# Designing an antibody Fv against RelE

The target is the addiction module toxin RelE from the Parcubacteria group.

Target sequence: MLTLDLGKQADRFIQKLPQKHAAQIMRKLLELQTNPYPPDHKLLRGFSYLYSRVDSGEYRIVYMVKSPLIIVRIVGKRNDNEVYKRLKRMDG

Starting Fv: VH: EVQLQQSGAELVKPGASVKLSCTSSGFRKYKTYFQWVKQRPEEGLEWIGRILPGIGETKYDPKFQGKATITVDTSSNTAYLQLNSLTSEDTALYYCTRSDVFNPGDGAYWGQGTLVTVSA VL: DIQMTQSPASLSASVGETVTITCRASGNIGNQLSWFQQKQGKSPQLLVYSASNLQDGVPSRFSGSGSGTQYSLKINSLQPEDFGTYYCQHLYGPPYTFGGGTKLEIK

Folding the sequences together gives this model.
Amino acid sequence: MLTLDLGKQADRFIQKLPQKHAAQIMRKLLELQTNPYPPDHKLLRGFSYLYSRVDSGEYRIVYMVKSPLIIVRIVGKRNDNEVYKRLKRMDG
Amino acid sequence: EVQLQQSGAELVKPGASVKLSCTSSGFRKYKTYFQWVKQRPEEGLEWIGRILPGIGETKYDPKFQGKATITVDTSSNTAYLQLNSLTSEDTALYYCTRSDVFNPGDGAYWGQGTLVTVSA
Amino acid sequence: DIQMTQSPASLSASVGETVTITCRASGNIGNQLSWFQQKQGKSPQLLVYSASNLQDGVPSRFSGSGSGTQYSLKINSLQPEDFGTYYCQHLYGPPYTFGGGTKLEIK
């Protein structure tokens, strides 16, 4: 089971959600600790680091795997290009 | 600094129930879990169970299934341990602890313990 | 469920000596193991997490090691304040069982 680092942006985003949506994302994060590459994951192109994404309902989780660590960089809405703009500012 | 304040000592009769409390300094419910640990006099530590406040999930050692119930009230930052059908084997010091949800061993913080004495 | 076997159950040593306490897990716990020190009348305190990471404020004479099913806590150059009871706990998955403890006494 991987150790999960929930980044500050992701933590703050989840705190603002209705409890049902926050719980849904939390369950997805726990699942990633045992299977970091589920069938619905996608690798992201055009970044310096190797990022993956998964979706949980209307939300998108962007993370990287650095065994034994999984780092959650961003949580945002699926159809919001700000997720990728924000990720570019963090990439490096 | 994380601070955990447990409720006071309990003197109870066999067959009764007791509910212990553990009030924490502020916590983020989706990053924090609570657990309870039993220590009988001059004996070692026994893990009772834990609760994840963010999703309401509990897990127990099989020895405490039916004996113990763990709950949390996030509005008051208080975790609870209820013990049912008390016997002399339940006489012990009970600790609450607080840790990170995703890294269960990392930075565990302990309360001062609550003594429960079961006496006929 | 994973069981923890801790040895020795008690140990007498003099100030300045080096001691080693061991824990064996009944299955692989992936370095998810903590060591605690408990002084009489006090709550346990974390010494080592994730098998080998020293908790902030713990003296460097303490060290943890091991992998798989075998883990050790080593205390170099024992000091008077090191006497007490030591426990391991695995955190691989519930139940998070403890070892039976090691009482470290002054010789």

Nothing here is measured in a lab: every structure and every effect is a computational prediction.

## The heavy-chain loops

Step 1 changes heavy-chain Ile55 to Gln, Val101 to Asn and Asn103 to His (numbering each chain sequentially). Ile55 rests against target Ala23 and Arg27, Val101 grazes target Met26 and Leu30, and Asn103 touches target Thr3 and hydrogen-bonds to the Leu4 backbone. The variant is predicted to bind less avidly than the starting design, which stays. No reliable pose emerges, but making two hydrophobic side chains polar may contribute.

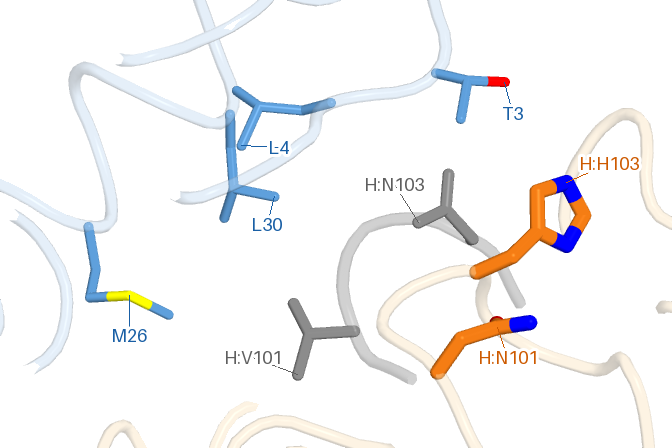
Heavy-chain Asn103 to His and Val101 to Asn are overlaid on the earlier pose, with old side chains gray, new ones orange, and target Thr3, Leu4, Met26 and Leu30 blue. The close-ups each come from a single predicted structure, whose polar contacts are dashed; the discussion ignores those that don't recur across predictions.

Step 2 changes heavy-chain Arg28 to Thr and Gly107 to Phe. Arg28 forms a salt bridge with target Asp11, while Gly107 has no lasting contact. The pair appears inconsequential for predicted binding and is dropped. Neither new residue engages RelE, but heavy-chain Tyr30 gains a hydrogen bond to target Asp11, perhaps offsetting the lost bridge.

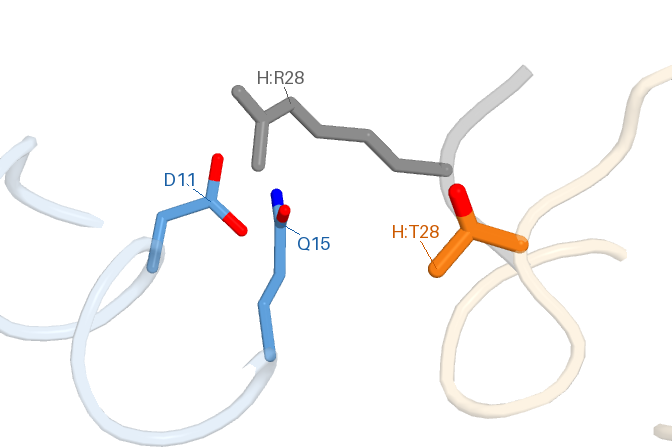
Heavy-chain Arg28 to Thr is shown with target Asp11 and Gln15.

Step 3 combines heavy-chain Arg28 to Glu and Ile55 to Met with light-chain Tyr92 to Phe. Arg28 pairs with target Asp11, Ile55 meets target Ala23 and Arg27, and Tyr92 only brushes target Met1. When these edits are modeled, the complex is greatly destabilized, so they are discarded. The pose is uncertain, though repulsion between Glu28 and target Asp11 is one possible cause.

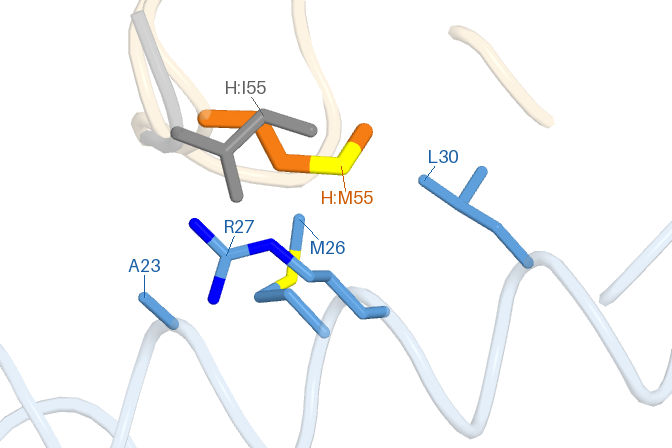
Heavy-chain Ile55 to Met is overlaid on the earlier pose beside target Ala23, Met26, Arg27 and Leu30.

Step 4 changes heavy-chain Ile55 to Lys, beside target Arg27, and light-chain Gln32 to Pro, where the glutamine grazes target Met1. This variant is expected to bind far less avidly than the starting design, still the best design so far. It has no dependable pose. Lysine may repel the arginine, and proline may distort its loop.

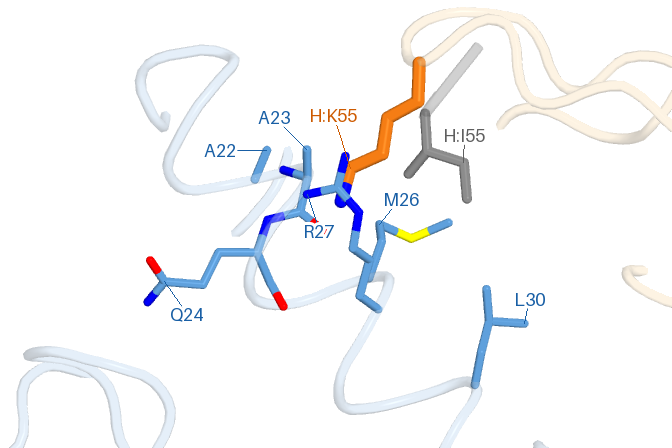
Heavy-chain Ile55 to Lys is overlaid on the earlier pose near target Ala23, Met26 and Arg27.

## Around target Gln15 and Gln19

Step 5 changes heavy-chain Lys29 to Asp and light-chain Gly30 to Phe. Lys29 skims target Gln19, and Gly30 has no consistent partner. The pair appears beneficial to predicted binding and is kept. Asp29 hydrogen-bonds to target Gln15, despite the like charge of target Asp11 nearby, and Phe30 lies against target Pro68. Either gain may outweigh the losses, which include the heavy-chain Arg28 salt bridge and hydrogen bonds from CDR-H3.

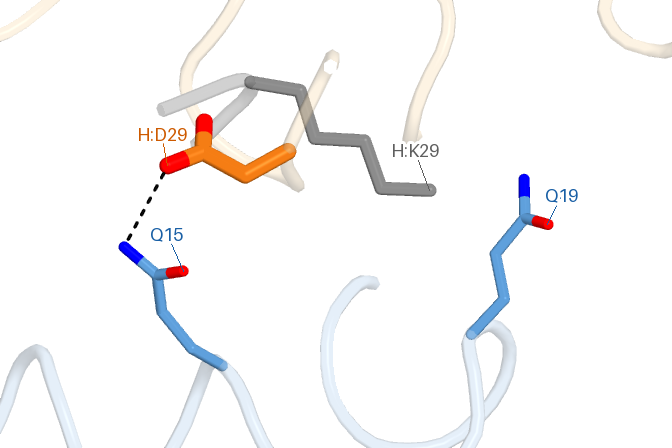
Heavy-chain Lys29 to Asp is shown with target Gln15 and Gln19.

Step 6 changes only heavy-chain Gly54 to Ile, in CDR-H2. The glycine scarcely reaches target Gln19 and Ala23. The modeled complex is stabilized, and the edit carries forward. Ile54 covers target Gln19, Ala22, Ala23 and Met26, and heavy-chain Leu52 now meets that methionine too. The small alanines probably leave room on the helix that a hydrophobic side chain can fill.

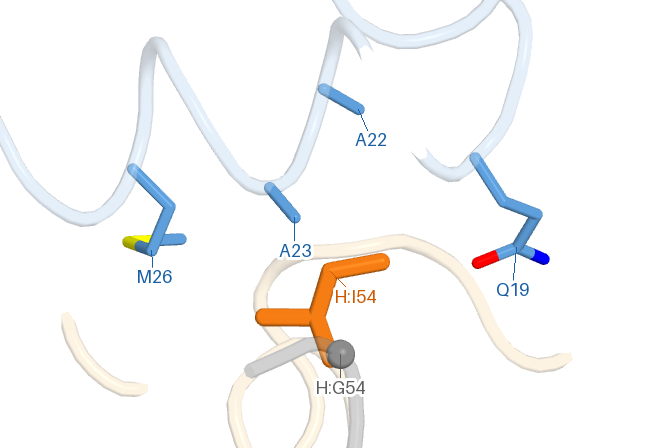
Heavy-chain Gly54 to Ile is shown with target Gln19, Ala22, Ala23 and Met26.

## Target Leu4, Leu6 and Asp11

Step 7 combines heavy-chain Phe102 to Val with light-chain Phe30 to Val and Gln32 to Lys. Phe102 nestles among target Leu4, Leu6, Met26 and Leu29, while Phe30 touches target Pro68 and Gln32 target Thr3. The variant is predicted to bind less avidly than the best design so far and is dropped. Val30 still meets its proline, but Lys32 hardly touches RelE and Val102 retains only target Leu4 and Leu6. Valine seems too short to span strand and helix.

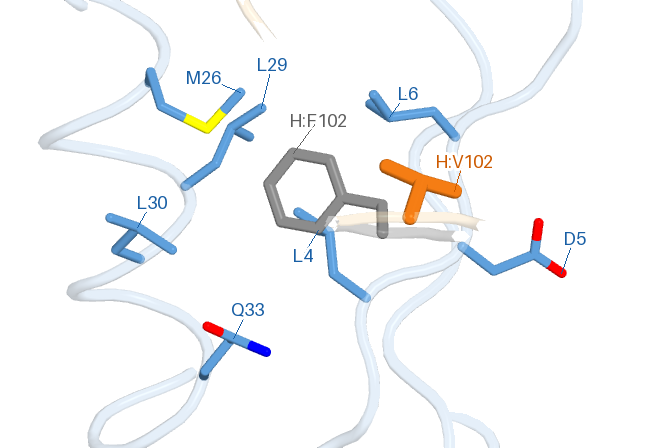
Heavy-chain Phe102 to Val is shown with target Leu4, Leu6, Met26 and Leu29.

Step 8 changes heavy-chain Lys31 to Val and light-chain Phe30 to Met. Lys31 by now forms a salt bridge with target Asp11, and Phe30 rests on target Pro68. The pair appears highly detrimental to predicted binding and is discarded. Met30 preserves the proline contact, but Val31 disengages and heavy-chain Asp29 loses its hydrogen bond. The lysine's charge may help Asp29 sit near the target's aspartate.

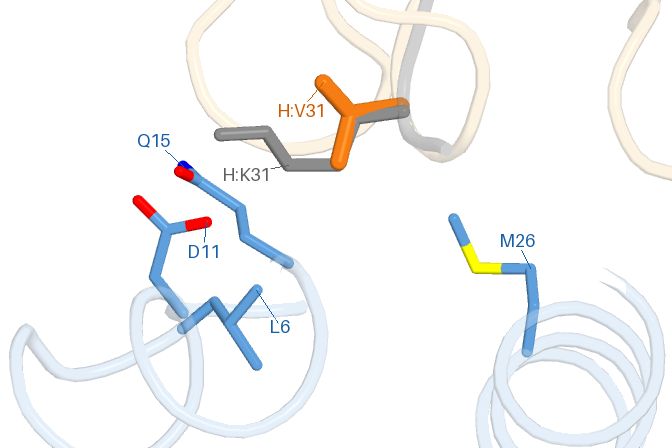
Heavy-chain Lys31 to Val is shown with target Leu6, Asp11, Gln15 and Met26.

## The helix face around target Met26

Step 9 combines heavy-chain Ile55 to Tyr and Glu57 to Val with light-chain Phe30 to Leu. Ile55 now contacts target Ala23, Met26 and Arg27, Glu57 grazes target Leu30, and Phe30 meets target Pro68. Modeling shows a strongly destabilized complex, and nothing is kept. The pose shifts: Tyr55 loses the arginine, Val57 makes no lasting contact, and light-chain Leu30 only skims RelE. Tyrosine may be too bulky here.

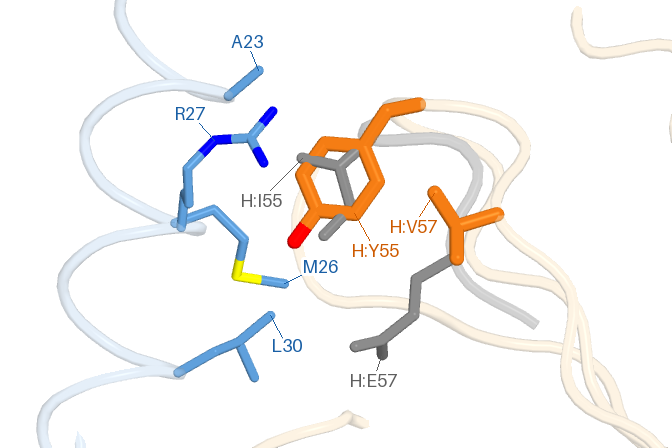
Heavy-chain Ile55 to Tyr and Glu57 to Val are shown with target Ala23, Met26, Arg27 and Leu30.

Step 10 changes heavy-chain Ile55 to Trp and Val101 to Met, both at positions touching target Met26. The variant is expected to bind far less avidly than the best design so far, which stands. Met101 keeps that contact and Trp55 adds target Leu30, but heavy-chain Ile54 loses target Met26. A large ring may gain contact at its neighbor's expense.

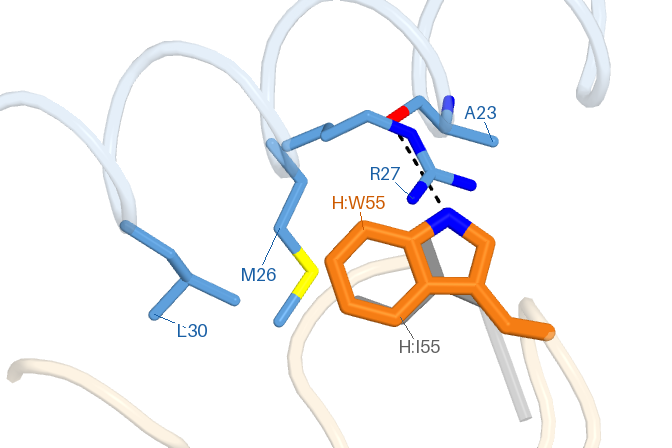
Heavy-chain Ile55 to Trp is shown with target Ala23, Met26, Arg27 and Leu30.

Step 11 changes heavy-chain Ile55 to Gln and Phe102 to Met, replacing two residues that share target Met26. The pair appears very damaging to predicted binding and is dropped. Gln55 keeps only that methionine, while Met102 lies along target Leu4, Asp5 and Leu6 and leaves the helix. Both edits plausibly erode hydrophobic packing.

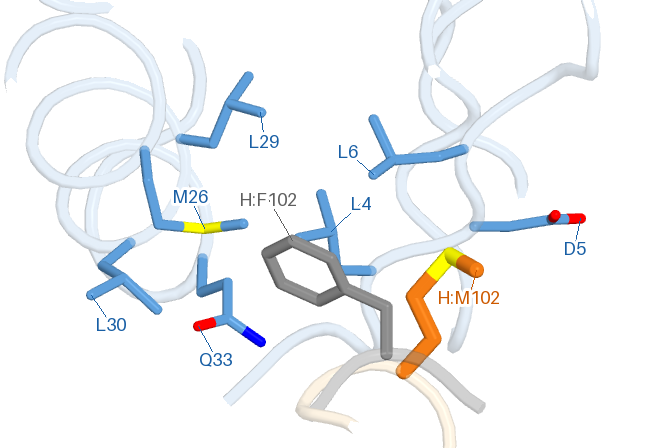
Heavy-chain Phe102 to Met is shown with target Leu4, Asp5, Leu6, Met26 and Leu29.

## The target's N-terminus and helices

Step 12 changes heavy-chain Ile55 to Val and light-chain Pro94 to Tyr. Ile55 sits on target Ala23, Met26 and Arg27, while Pro94 has no stable contact. In the model the complex is stabilized, and both edits are kept. Val55 holds the same partners and Tyr94 reaches target Met1, although light-chain Tyr92 loses its hydrogen bond there. The gain could reflect valine's compact fit, the added ring, or both.

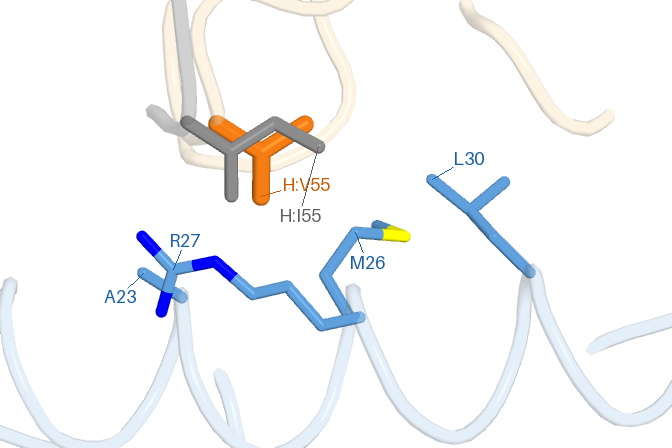
Heavy-chain Ile55 to Val is shown with target Ala23, Met26, Arg27 and Leu30.

Step 13 changes heavy-chain Glu57 to Met and light-chain Tyr92 to Lys. Glu57 brushes target Leu30, and Tyr92 leans on target Pro68. The variant is expected to bind less avidly than the best design so far and is set aside. Met57 settles against the leucine, while Lys92 hydrogen-bonds to the target Met1 backbone. These gains may not repay the loss of a ring against proline.

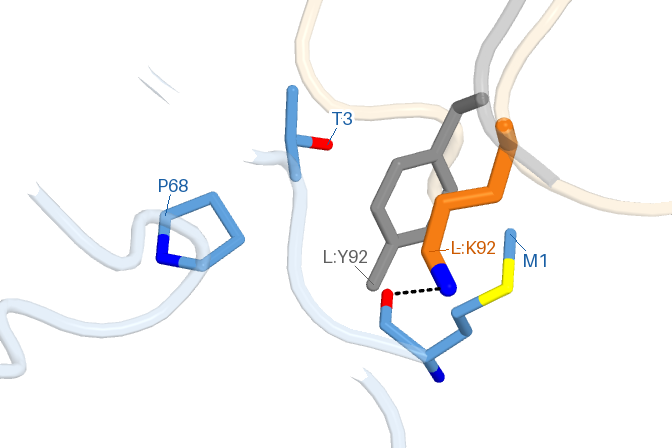
Light-chain Tyr92 to Lys is shown with target Met1, Thr3 and Pro68.

Step 14 changes heavy-chain Ile54 to Arg and light-chain Tyr94 to Glu. Ile54 covers the target helix from Gln19 to Met26, and Tyr94 touches target Met1. The pair appears strongly detrimental to predicted binding and is discarded. Arg54 retains only target Gln19, and Glu94 loses contact. Charged side chains probably suit these largely nonpolar patches poorly.

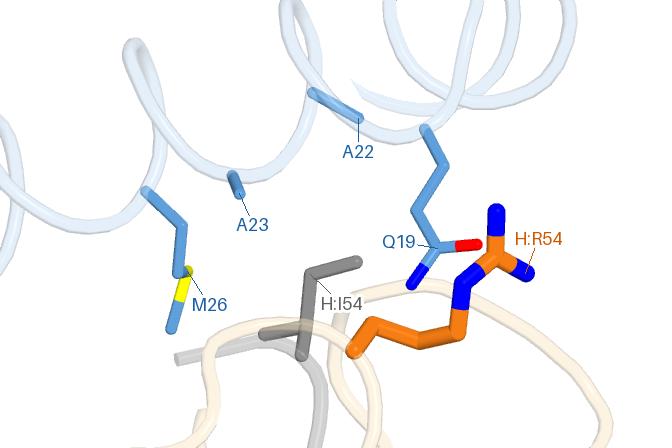
Heavy-chain Ile54 to Arg is shown with target Gln19, Ala22, Ala23 and Met26.

Step 15 changes heavy-chain Tyr30 to Gly and Val55 to Asp. Tyr30 contacts target Leu6, Ile14, Gln15 and Met26 and hydrogen-bonds to Asp11, while Val55 rests on target Ala23, Met26 and Arg27. Once modeled, the complex is severely destabilized, so neither edit stays. No trustworthy pose results, but removing the ring and placing a charge against the helix could both be costly.

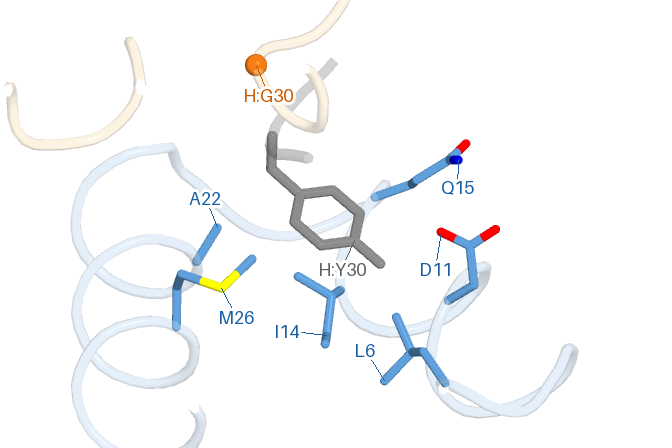
Heavy-chain Tyr30 to Gly is overlaid on the earlier pose beside target Leu6, Asp11, Ile14, Gln15 and Met26.

Step 16 changes heavy-chain Tyr33 to Val, Glu57 to Asp and Val101 to Tyr. Tyr33 has no regular partner, Glu57 grazes target Leu30, and Val101 grazes target Met26. The variant is predicted to bind more avidly than the best design so far and replaces it. Tyr101 lies against target Leu30 and hydrogen-bonds to target Gln33. Asp57 and heavy-chain Leu52 also meet that leucine, while Val33 stays out of contact. Fuller coverage of this end of the helix may explain the gain, though no edit is isolated.

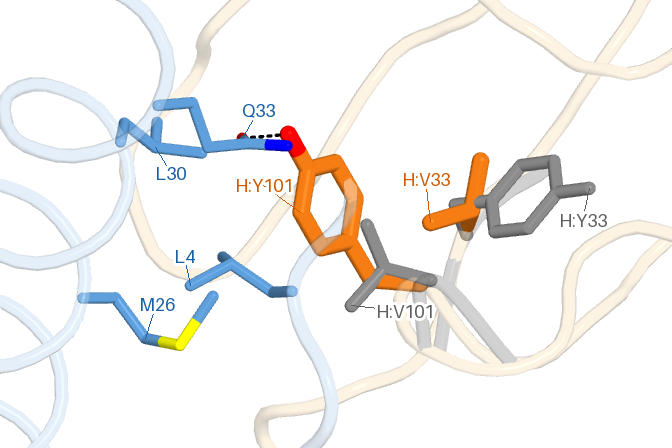
Heavy-chain Val101 to Tyr and Tyr33 to Val are shown with target Leu4, Met26, Leu30 and Gln33.

## The whole interface

The overall best design carries the edits of steps 5, 6, 12 and 16. Its interface is confidently modeled, and it is predicted to bind far better than the starting Fv.

Final Fv: VH: EVQLQQSGAELVKPGASVKLSCTSSGFRDYKTVFQWVKQRPEEGLEWIGRILPIVGDTKYDPKFQGKATITVDTSSNTAYLQLNSLTSEDTALYYCTRSDYFNPGDGAYWGQGTLVTVSA VL: DIQMTQSPASLSASVGETVTITCRASGNIFNQLSWFQQKQGKSPQLLVYSASNLQDGVPSRFSGSGSGTQYSLKINSLQPEDFGTYYCQHLYGYPYTFGGGTKLEIK

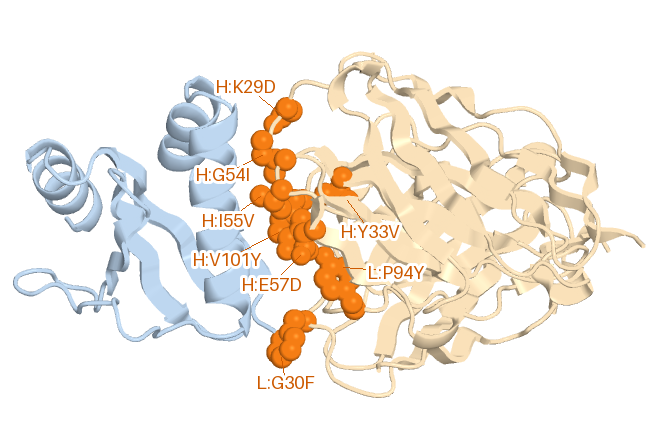
The final complex shows RelE in pale blue and the Fv in pale orange, with side chains that differ from the start as orange spheres.

The predictions favor close hydrophobic coverage of the target helix around Met26. The clearest evidence is for heavy-chain Ile54, the only edit tested alone. Beside it, position 55 does best with a compact branched side chain, Val or Ile. Aromatic residues are favored at heavy-chain 30 and 102, where they can span strand and helix, and at 101, where tyrosine reaches target Leu30 and Gln33.

Around this core, the predictions favor heavy-chain Lys31 opposite target Asp11, a hydrogen-bonding heavy-chain Asp29 beside target Gln15, and light-chain rings at 30, 92 and 94 against target Pro68 and Met1. They disfavor variants with charged, polar, long or bulky residues at heavy-chain 55, with charges at heavy-chain 54 and light-chain 94, or without the rings at heavy-chain 30 or 102, although these lessons all come from combined edits.